# Fitting a minibinder to a PqqD family protein

A phenylalanine sits on an exposed strand of our target, a PqqD family protein from Bacillales. The starting 87-residue minibinder pairs a strand with its backbone and gathers hydrophobic side chains around it.

Target sequence: MKINPYVRTVDEDGEKVLFDTKRGLFYGIDEIGADIWMGIESGLDMDAIFTLMQHKYAGVSRQQLYIDIETFIAELKRSKLIKKR

Starting binder: LDRILRIFKRMARRSDSPEVRRAARALLREVFGVEVDEEGGEEEDEAEEEAYRRARRHGSMDEQRVDAEEGVRAFDALLSVLRRAAQ

All structures and binding effects here are model predictions, and experiments might disagree. Each step changes the parent, the best design so far. Residues belong to the binder unless marked as the target's.

## Step 1: p.Phe8Tyr/p.Val66Tyr/p.Val72Gln

Phe8 touches target Val17 and Phe26, while both valines meet target Phe19. Do these changes cost us any binding?

Result: Yes, a large loss is predicted.

No reliable bound arrangement emerges. Added bulk and polarity may disrupt this hydrophobic cluster.

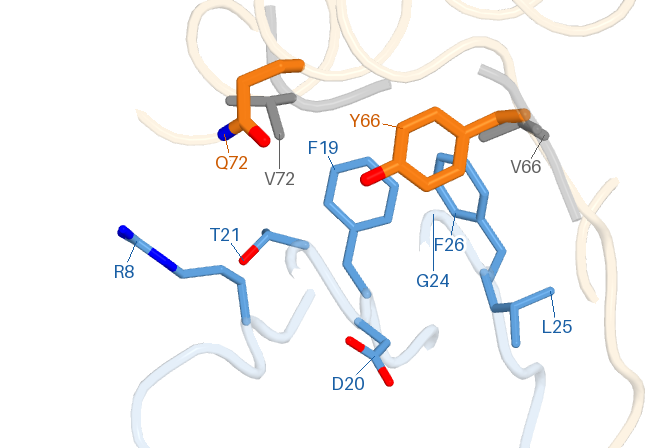
p.Val66Tyr/p.Val72Gln near target Phe19, Thr21 and Phe26, with old side chains gray, new ones orange and target residues blue. Dashes in these pictures mark polar contacts in a single prediction; the text counts only contacts that most of the models share.

## Step 2: p.Glu63Arg/p.Ala68Arg

Strand residue Glu63 lies against target Leu25 and Tyr27; Ala68, in helix 4, only grazes the target. How do two arginines compare with the parent?

Result: They probably outperform it, and both carry forward.

Arg63 keeps those partners, while Arg68 rests against target Thr21, Lys22 and Gly24. Its longer reach may help, though neither change is tested alone.

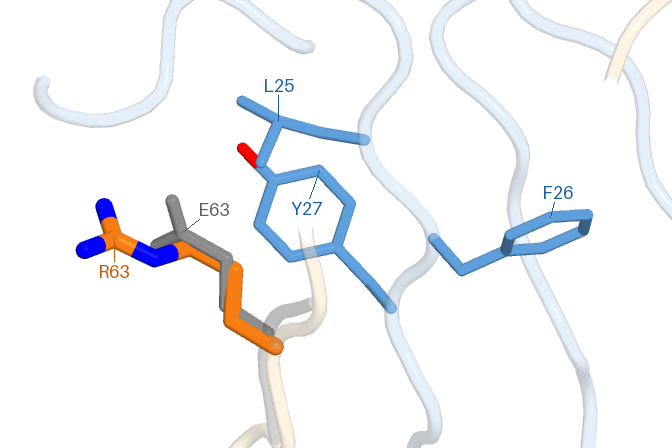
p.Glu63Arg beside target Leu25, Phe26 and Tyr27.

## Step 3: p.Arg56His/p.Met61Ile

Loop residue Arg56 has no lasting contact; Met61 occupies a pocket of target Tyr27, Ile29, Phe72, Glu75, Leu76 and Leu81. Gain, loss or no change?

Result: Essentially no predicted change, so the parent stays.

Ile61 misses both target leucines, suggesting those contacts are dispensable.

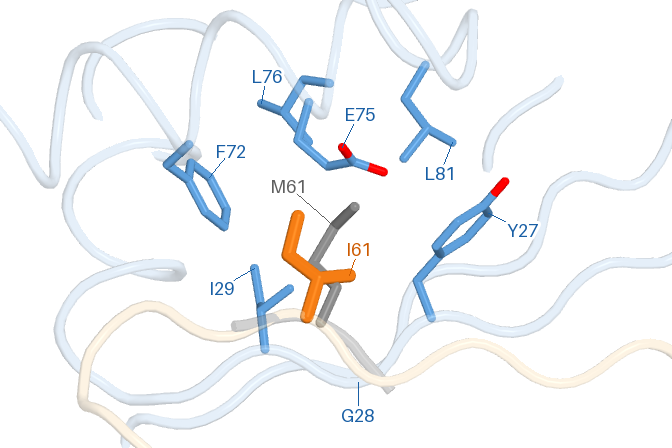
p.Met61Ile among target Tyr27, Ile29 and Phe72.

## Step 4: p.Tyr52Phe/p.Ala55Thr/p.Ser60Ala

Tyr52 and Ala55, in helix 3, lack stable contacts, and Ser60 skims target Gly28 through Asp30. Are these changes tolerated without loss of affinity?

Result: Yes, predicted affinity holds. We keep the parent.

The changed positions remain peripheral, which may explain why.

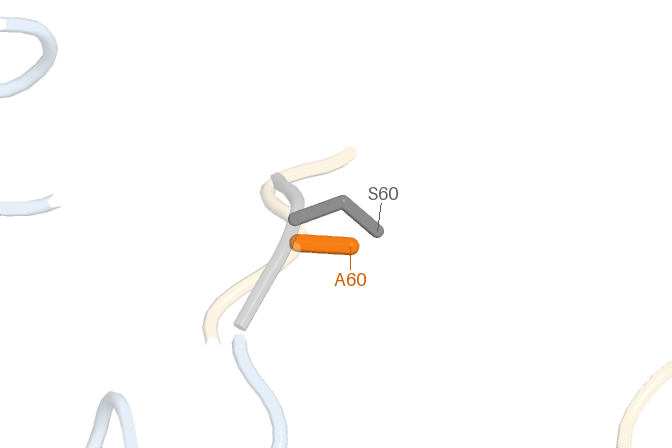
p.Ser60Ala, with no target residue close enough to draw.

## Step 5: p.Met61Asn/p.Gly71Leu/p.Val72Glu

Met61 fills its pocket, Gly71 brushes target Phe19, and Val72 meets target Phe19 and Thr21. Does this trio hurt binding?

Result: Yes, predicted binding suffers badly.

The binder cannot be placed with confidence. Polar groups on hydrophobic surfaces, or crowding by Leu71, could be responsible.

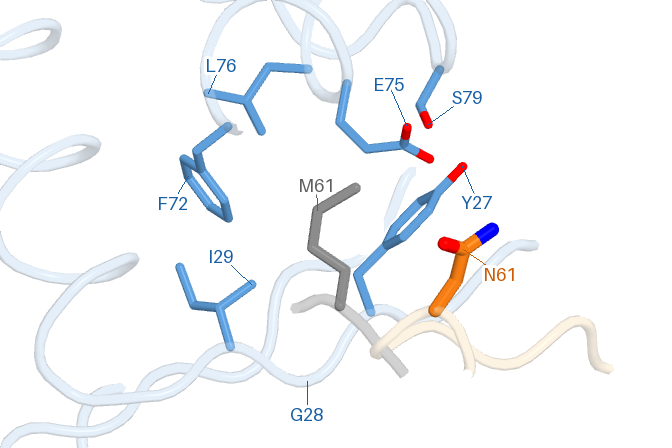
p.Met61Asn overlaid on the parent's pose, near target Tyr27, Ile29 and Phe72.

## Step 6: p.Met11Trp/p.Leu79Tyr

Met11 in helix 1 touches target Val10 and Glu12; Leu79 in helix 4 touches target Arg8. Are aromatic replacements likely to reinforce the interaction?

Result: No, they likely undermine it.

Trp11 adds a hydrogen bond to target Glu12, and Tyr79 shifts to target Val10. The larger rings may fit poorly despite that bond.

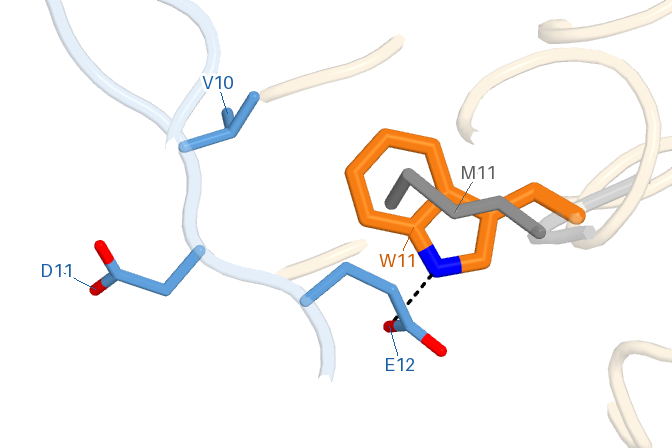
p.Met11Trp beside target Val10, Asp11 and Glu12.

## Step 7: p.Arg3Phe/p.Met11His/p.Met61Val

Arg3 in helix 1 forms a salt bridge with target Glu15, Met11 meets target Val10 and Glu12, and Met61 occupies the pocket. Does replacing them cost binding?

Result: Yes, the predicted loss is large.

Phe3 cannot form the bridge, His11 makes scant contact, and Val61 retains only target Tyr27, Ile29 and Phe72. Each could contribute.

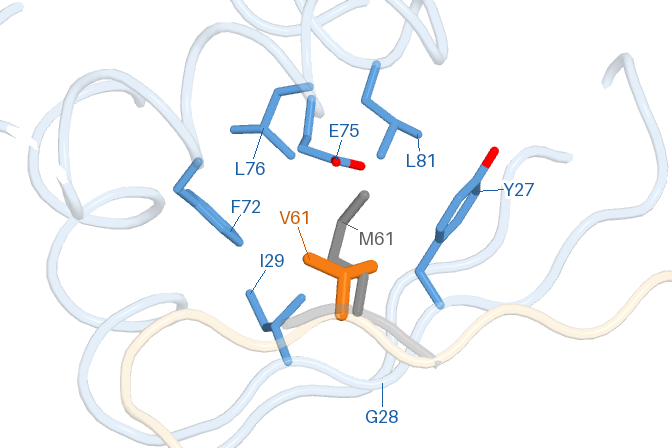
p.Met61Val facing target Tyr27, Ile29 and Phe72.

## Step 8: p.Arg3Asn/p.Asp62Val

Besides its bridge, Arg3 lies along target Gly28 through Asp30. Asp62 shares a backbone hydrogen bond with target Gly28. How does this variant compare with the parent?

Result: It probably underperforms.

Val62 keeps the backbone bond, but short, neutral Asn3 scarcely reaches the target. Arg10 picks up a bridge to target Glu15, apparently without compensating.

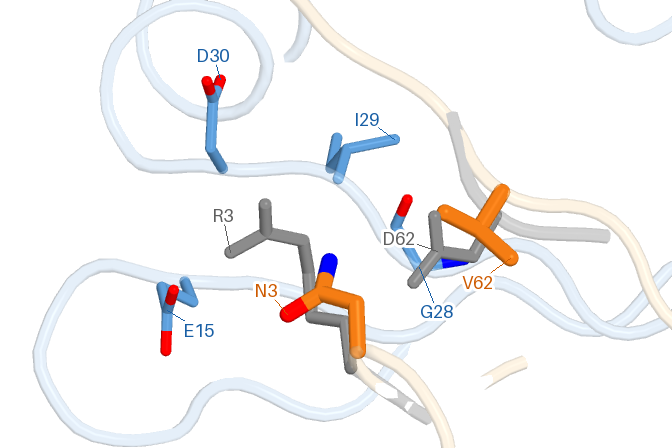
p.Arg3Asn/p.Asp62Val near target Glu15, Gly28 and Asp30.

## Step 9: p.Ile7His/p.Arg57Gln

Ile7 in helix 1 rests on target Glu12 and Val17; loop residue Arg57 grazes target Asp30. Gain, loss or no change?

Result: A large predicted loss.

His7 adds contact with target Asp11, but Gln57 has no lasting partner and Arg3 loses its bridge. The polar ring may unsettle the helix's fit.

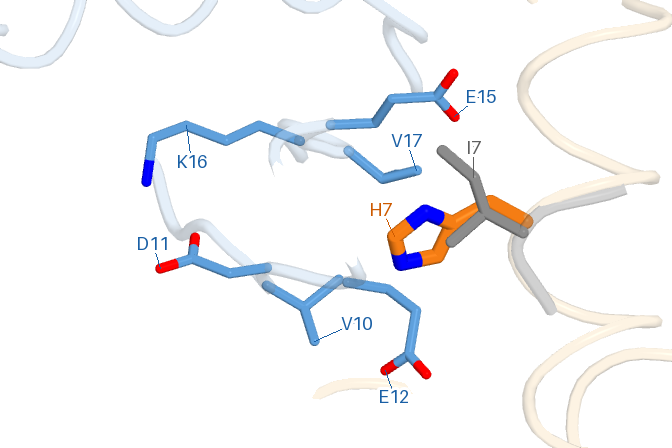
p.Ile7His among target Glu12, Glu15 and Val17.

## Step 10: p.Met61Trp/p.Asp62Trp

Met61 sits in the pocket, and Asp62 pairs with target Gly28. Are two tryptophans tolerated without loss of affinity?

Result: No, predicted affinity falls sharply.

Both positions keep their partners, although Arg63 leaves target Leu25. The contacts explain little; crowding or the lost aspartate may matter.

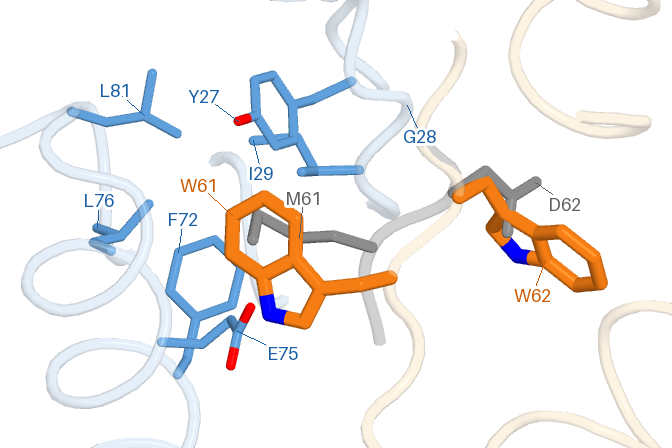
p.Met61Trp/p.Asp62Trp near target Tyr27, Gly28 and Phe72.

## Step 11: p.Tyr52Phe/p.His58Pro/p.Gln64Glu

Tyr52 has no regular target partner, His58 brushes target Asp30, and Gln64 pairs backbones with target Phe26. Do these changes hurt binding?

Result: No, they are predicted to help. All three enter the new parent.

Glu64 keeps the pairing and Pro58 skims target Asp30 and Ile32, while Met61 and Arg65 shed some contacts. That doesn't explain the gain, though proline might usefully stiffen the loop.

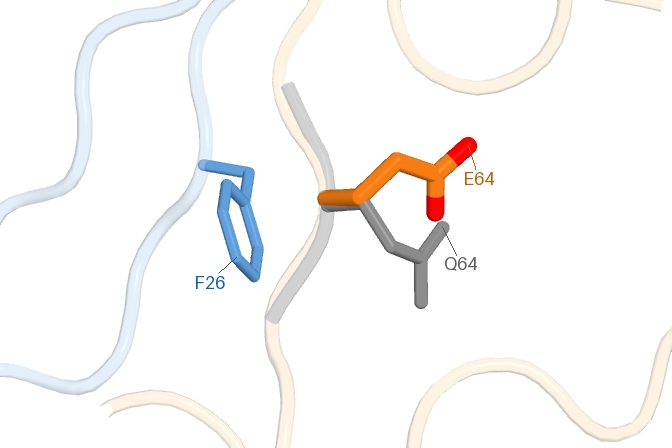
p.Gln64Glu beside target Phe26.

## Step 12: p.Arg3Asn/p.Val72Ala

Arg3 bridges to target Glu15, and Val72 covers target Phe19 and Thr21. Are shorter side chains likely to reinforce the interaction?

Result: No, it is likely weakened.

Asn3 hydrogen-bonds to the backbone of target Ile29, while Ala72 hardly reaches the target. The lost charge pair plausibly outweighs the new bond.

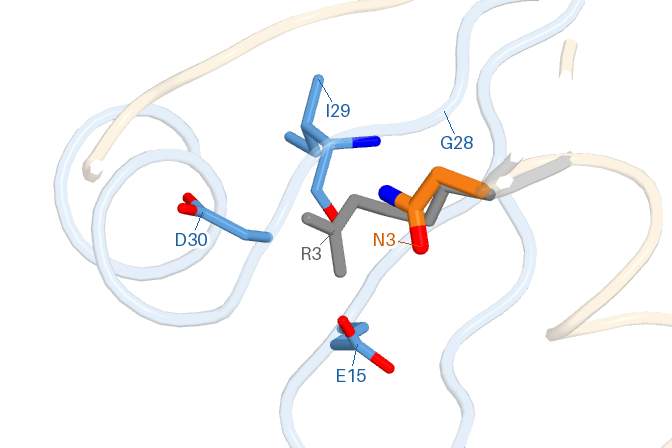
p.Arg3Asn near target Glu15, Gly28 and Ile29.

## Step 13: p.Arg3Lys/p.Asp62Leu/p.Val72Thr

Arg3, Asp62 and Val72 engage target Glu15, Gly28 and Phe19, respectively. Is there a binding cost to replacing them?

Result: Yes, a large one is predicted.

Leu62 preserves the backbone bond, but Lys3 makes no bridge and Thr72 leaves target Phe19. Positive charge alone may not reproduce arginine's reach and geometry.

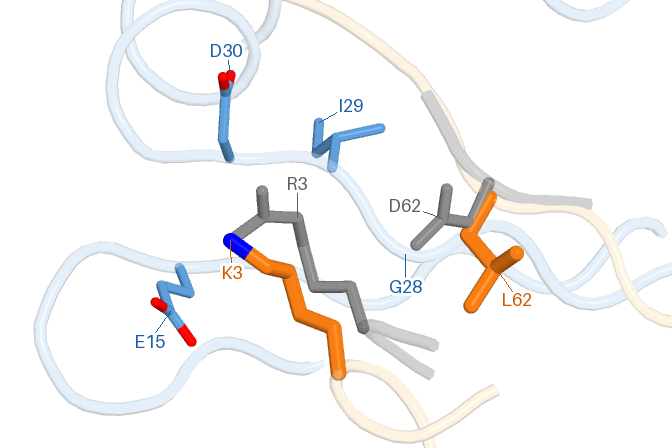
p.Arg3Lys/p.Asp62Leu beside target Glu15, Gly28 and Asp30.

## Step 14: p.Arg56His/p.Arg65Pro/p.Leu79Val

Arg56 lacks stable contact, strand residue Arg65 leans on target Leu25, and Leu79 meets target Arg8 and Val10. How does this variant compare with the parent?

Result: It probably falls short.

Pro65 still touches target Leu25, while Val79 makes only glancing contact. Proline may strain the strand, and valine may be too short.

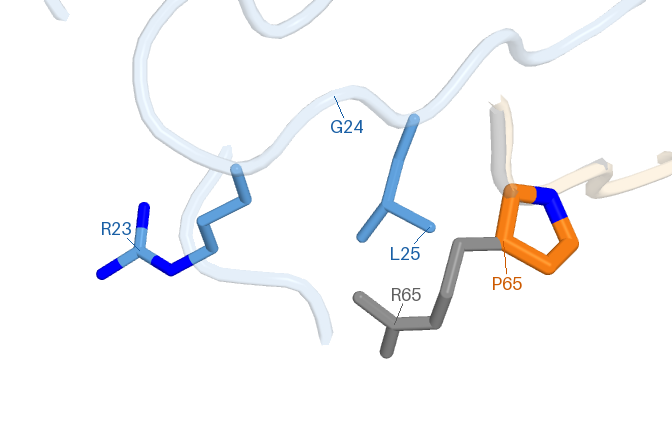
p.Arg65Pro near target Arg23, Gly24 and Leu25.

## Step 15: p.Met61Ile/p.Leu82Ser

Met61 now contacts target Tyr27, Ile29, Phe72 and Glu75; Leu82, late in helix 4, touches target Val10. Gain, loss or no change?

Result: No appreciable change is predicted, and the parent stays.

Ile61 keeps the same partners. Ser82 nearly loses contact, suggesting this edge contributes little.

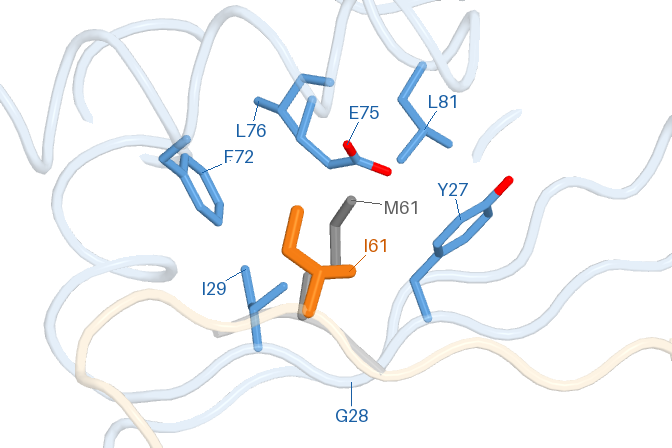
p.Met61Ile among target Tyr27, Phe72 and Glu75.

## Step 16: p.Ser17Asp/p.Met61Ile/p.Asp76Glu

Loop residue Ser17 has no lasting contact, Met61 holds the pocket, and Asp76 in helix 4 bridges to target Arg8. Does affinity survive these changes?

Result: Yes, predicted affinity is about level. The parent remains.

Ile61 and Glu76 preserve the contacts, probably because each conserves the original chemistry.

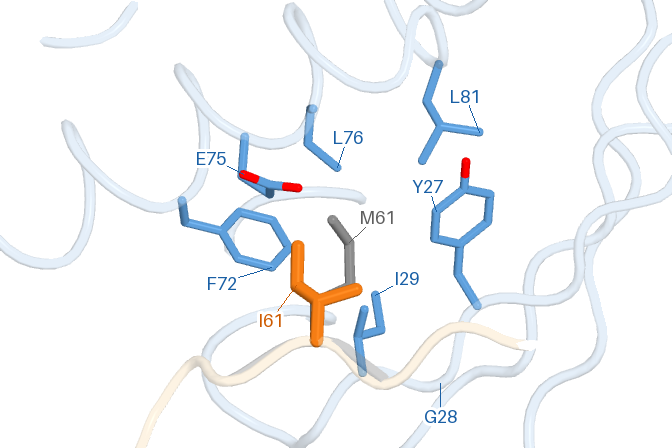
p.Met61Ile near target Tyr27, Ile29 and Phe72.

## Step 17: p.Glu64Arg/p.Val72Ala/p.Leu79Ile

Glu64 pairs with target Phe26, Val72 meets target Phe19 and Thr21, and Leu79 touches target Arg8 and Val10. Does this set hurt binding?

Result: No, modelled binding is essentially unchanged, so we keep the parent.

The backbone bond survives charge reversal, Ile79 retains target Val10, and Ala72 loosens as Phe75 gains target Val17. Tolerance of alanine here suggests that losing Arg3 drove the decline in step 12.

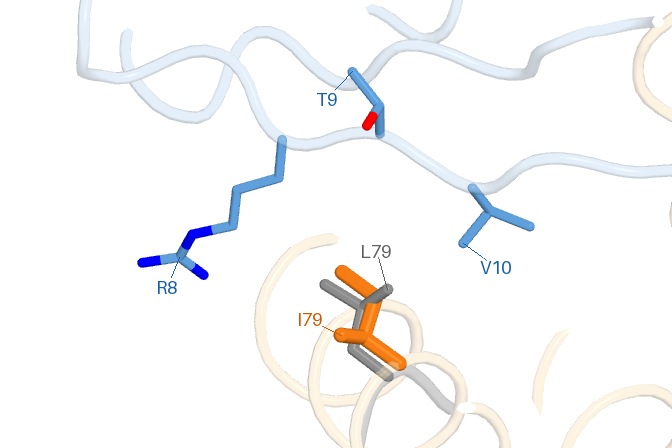
p.Leu79Ile beside target Arg8, Thr9 and Val10.

## Step 18: p.Pro58Phe/p.Asp76Trp

Pro58 skims target Asp30 and Ile32, while Asp76 pairs its charge with target Arg8. Are these aromatics likely to reinforce the interaction?

Result: No, they are expected to weaken it.

Phe58 reaches target Ile32, Val60 and Asp68, but Trp76 has no stable partner. The extra packing may not repay the lost bridge or loop rigidity.

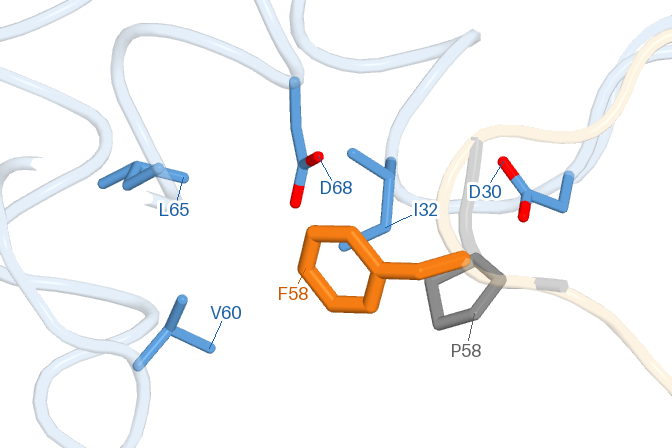
p.Pro58Phe near target Ile32, Val60 and Asp68.

## Step 19: p.Asp62Thr/p.Arg65Pro

At opposite ends of the strand, Asp62 bonds to target Gly28 and Arg65 touches target Leu25. Do these changes cost binding?

Result: Yes, predicted binding drops steeply.

Both contacts persist, leaving the loss unexplained. Proline's constrained backbone or the missing aspartate might destabilize the strand.

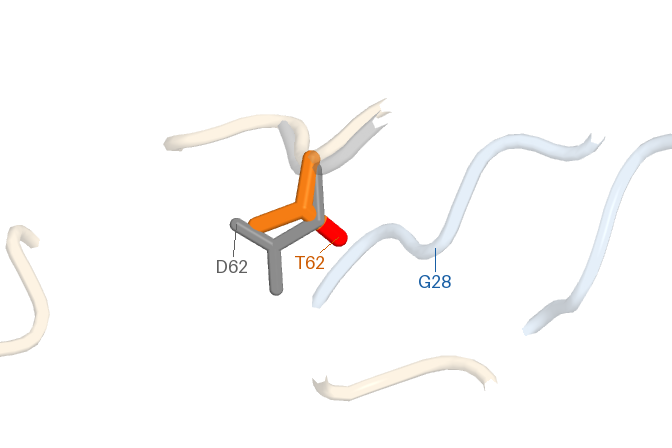
p.Asp62Thr beside target Gly28.

## What this target wants

The best design comes from step 11 and carries p.Tyr52Phe/p.His58Pro/p.Glu63Arg/p.Gln64Glu/p.Ala68Arg. It is predicted to far outperform the start, with a confidently modelled interface.

Final binder: LDRILRIFKRMARRSDSPEVRRAARALLREVFGVEVDEEGGEEEDEAEEEAFRRARRPGSMDRERVDREEGVRAFDALLSVLRRAAQ

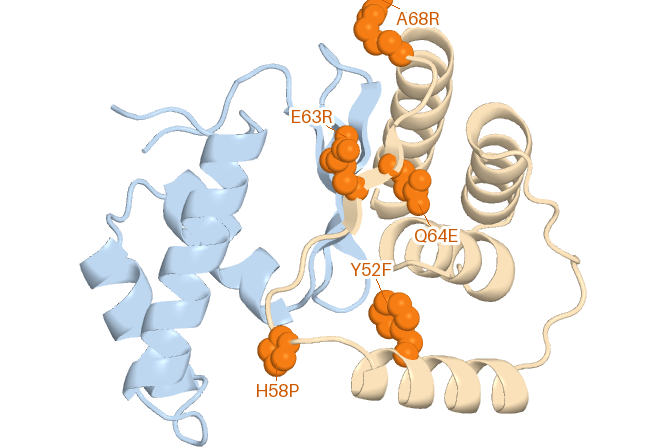
The final complex, with the target pale blue, the binder pale orange and side chains that differ from the start as orange spheres.

The predictions favor backbone pairing from binder positions 62, 64 and 66 to target Gly28, Phe26 and Gly24. Around it, hydrophobic Ile4, Ile7, Phe8, Val66 and Phe75 cover the surface formed by target Val17, Phe19 and Phe26. Position 61 suits methionine or isoleucine, and position 79 leucine or isoleucine.

At the rim, they favor Arg3 against target Glu15 and an acid at position 76 against target Arg8. Arg63 and Arg68 are favored together, as are Phe52, Pro58 and Glu64.

Because changes came in groups, the cautions are inferences. The predictions argue against proline at position 65, replacing Asp62, and adding bulky rings or polar groups to the central hydrophobic contacts.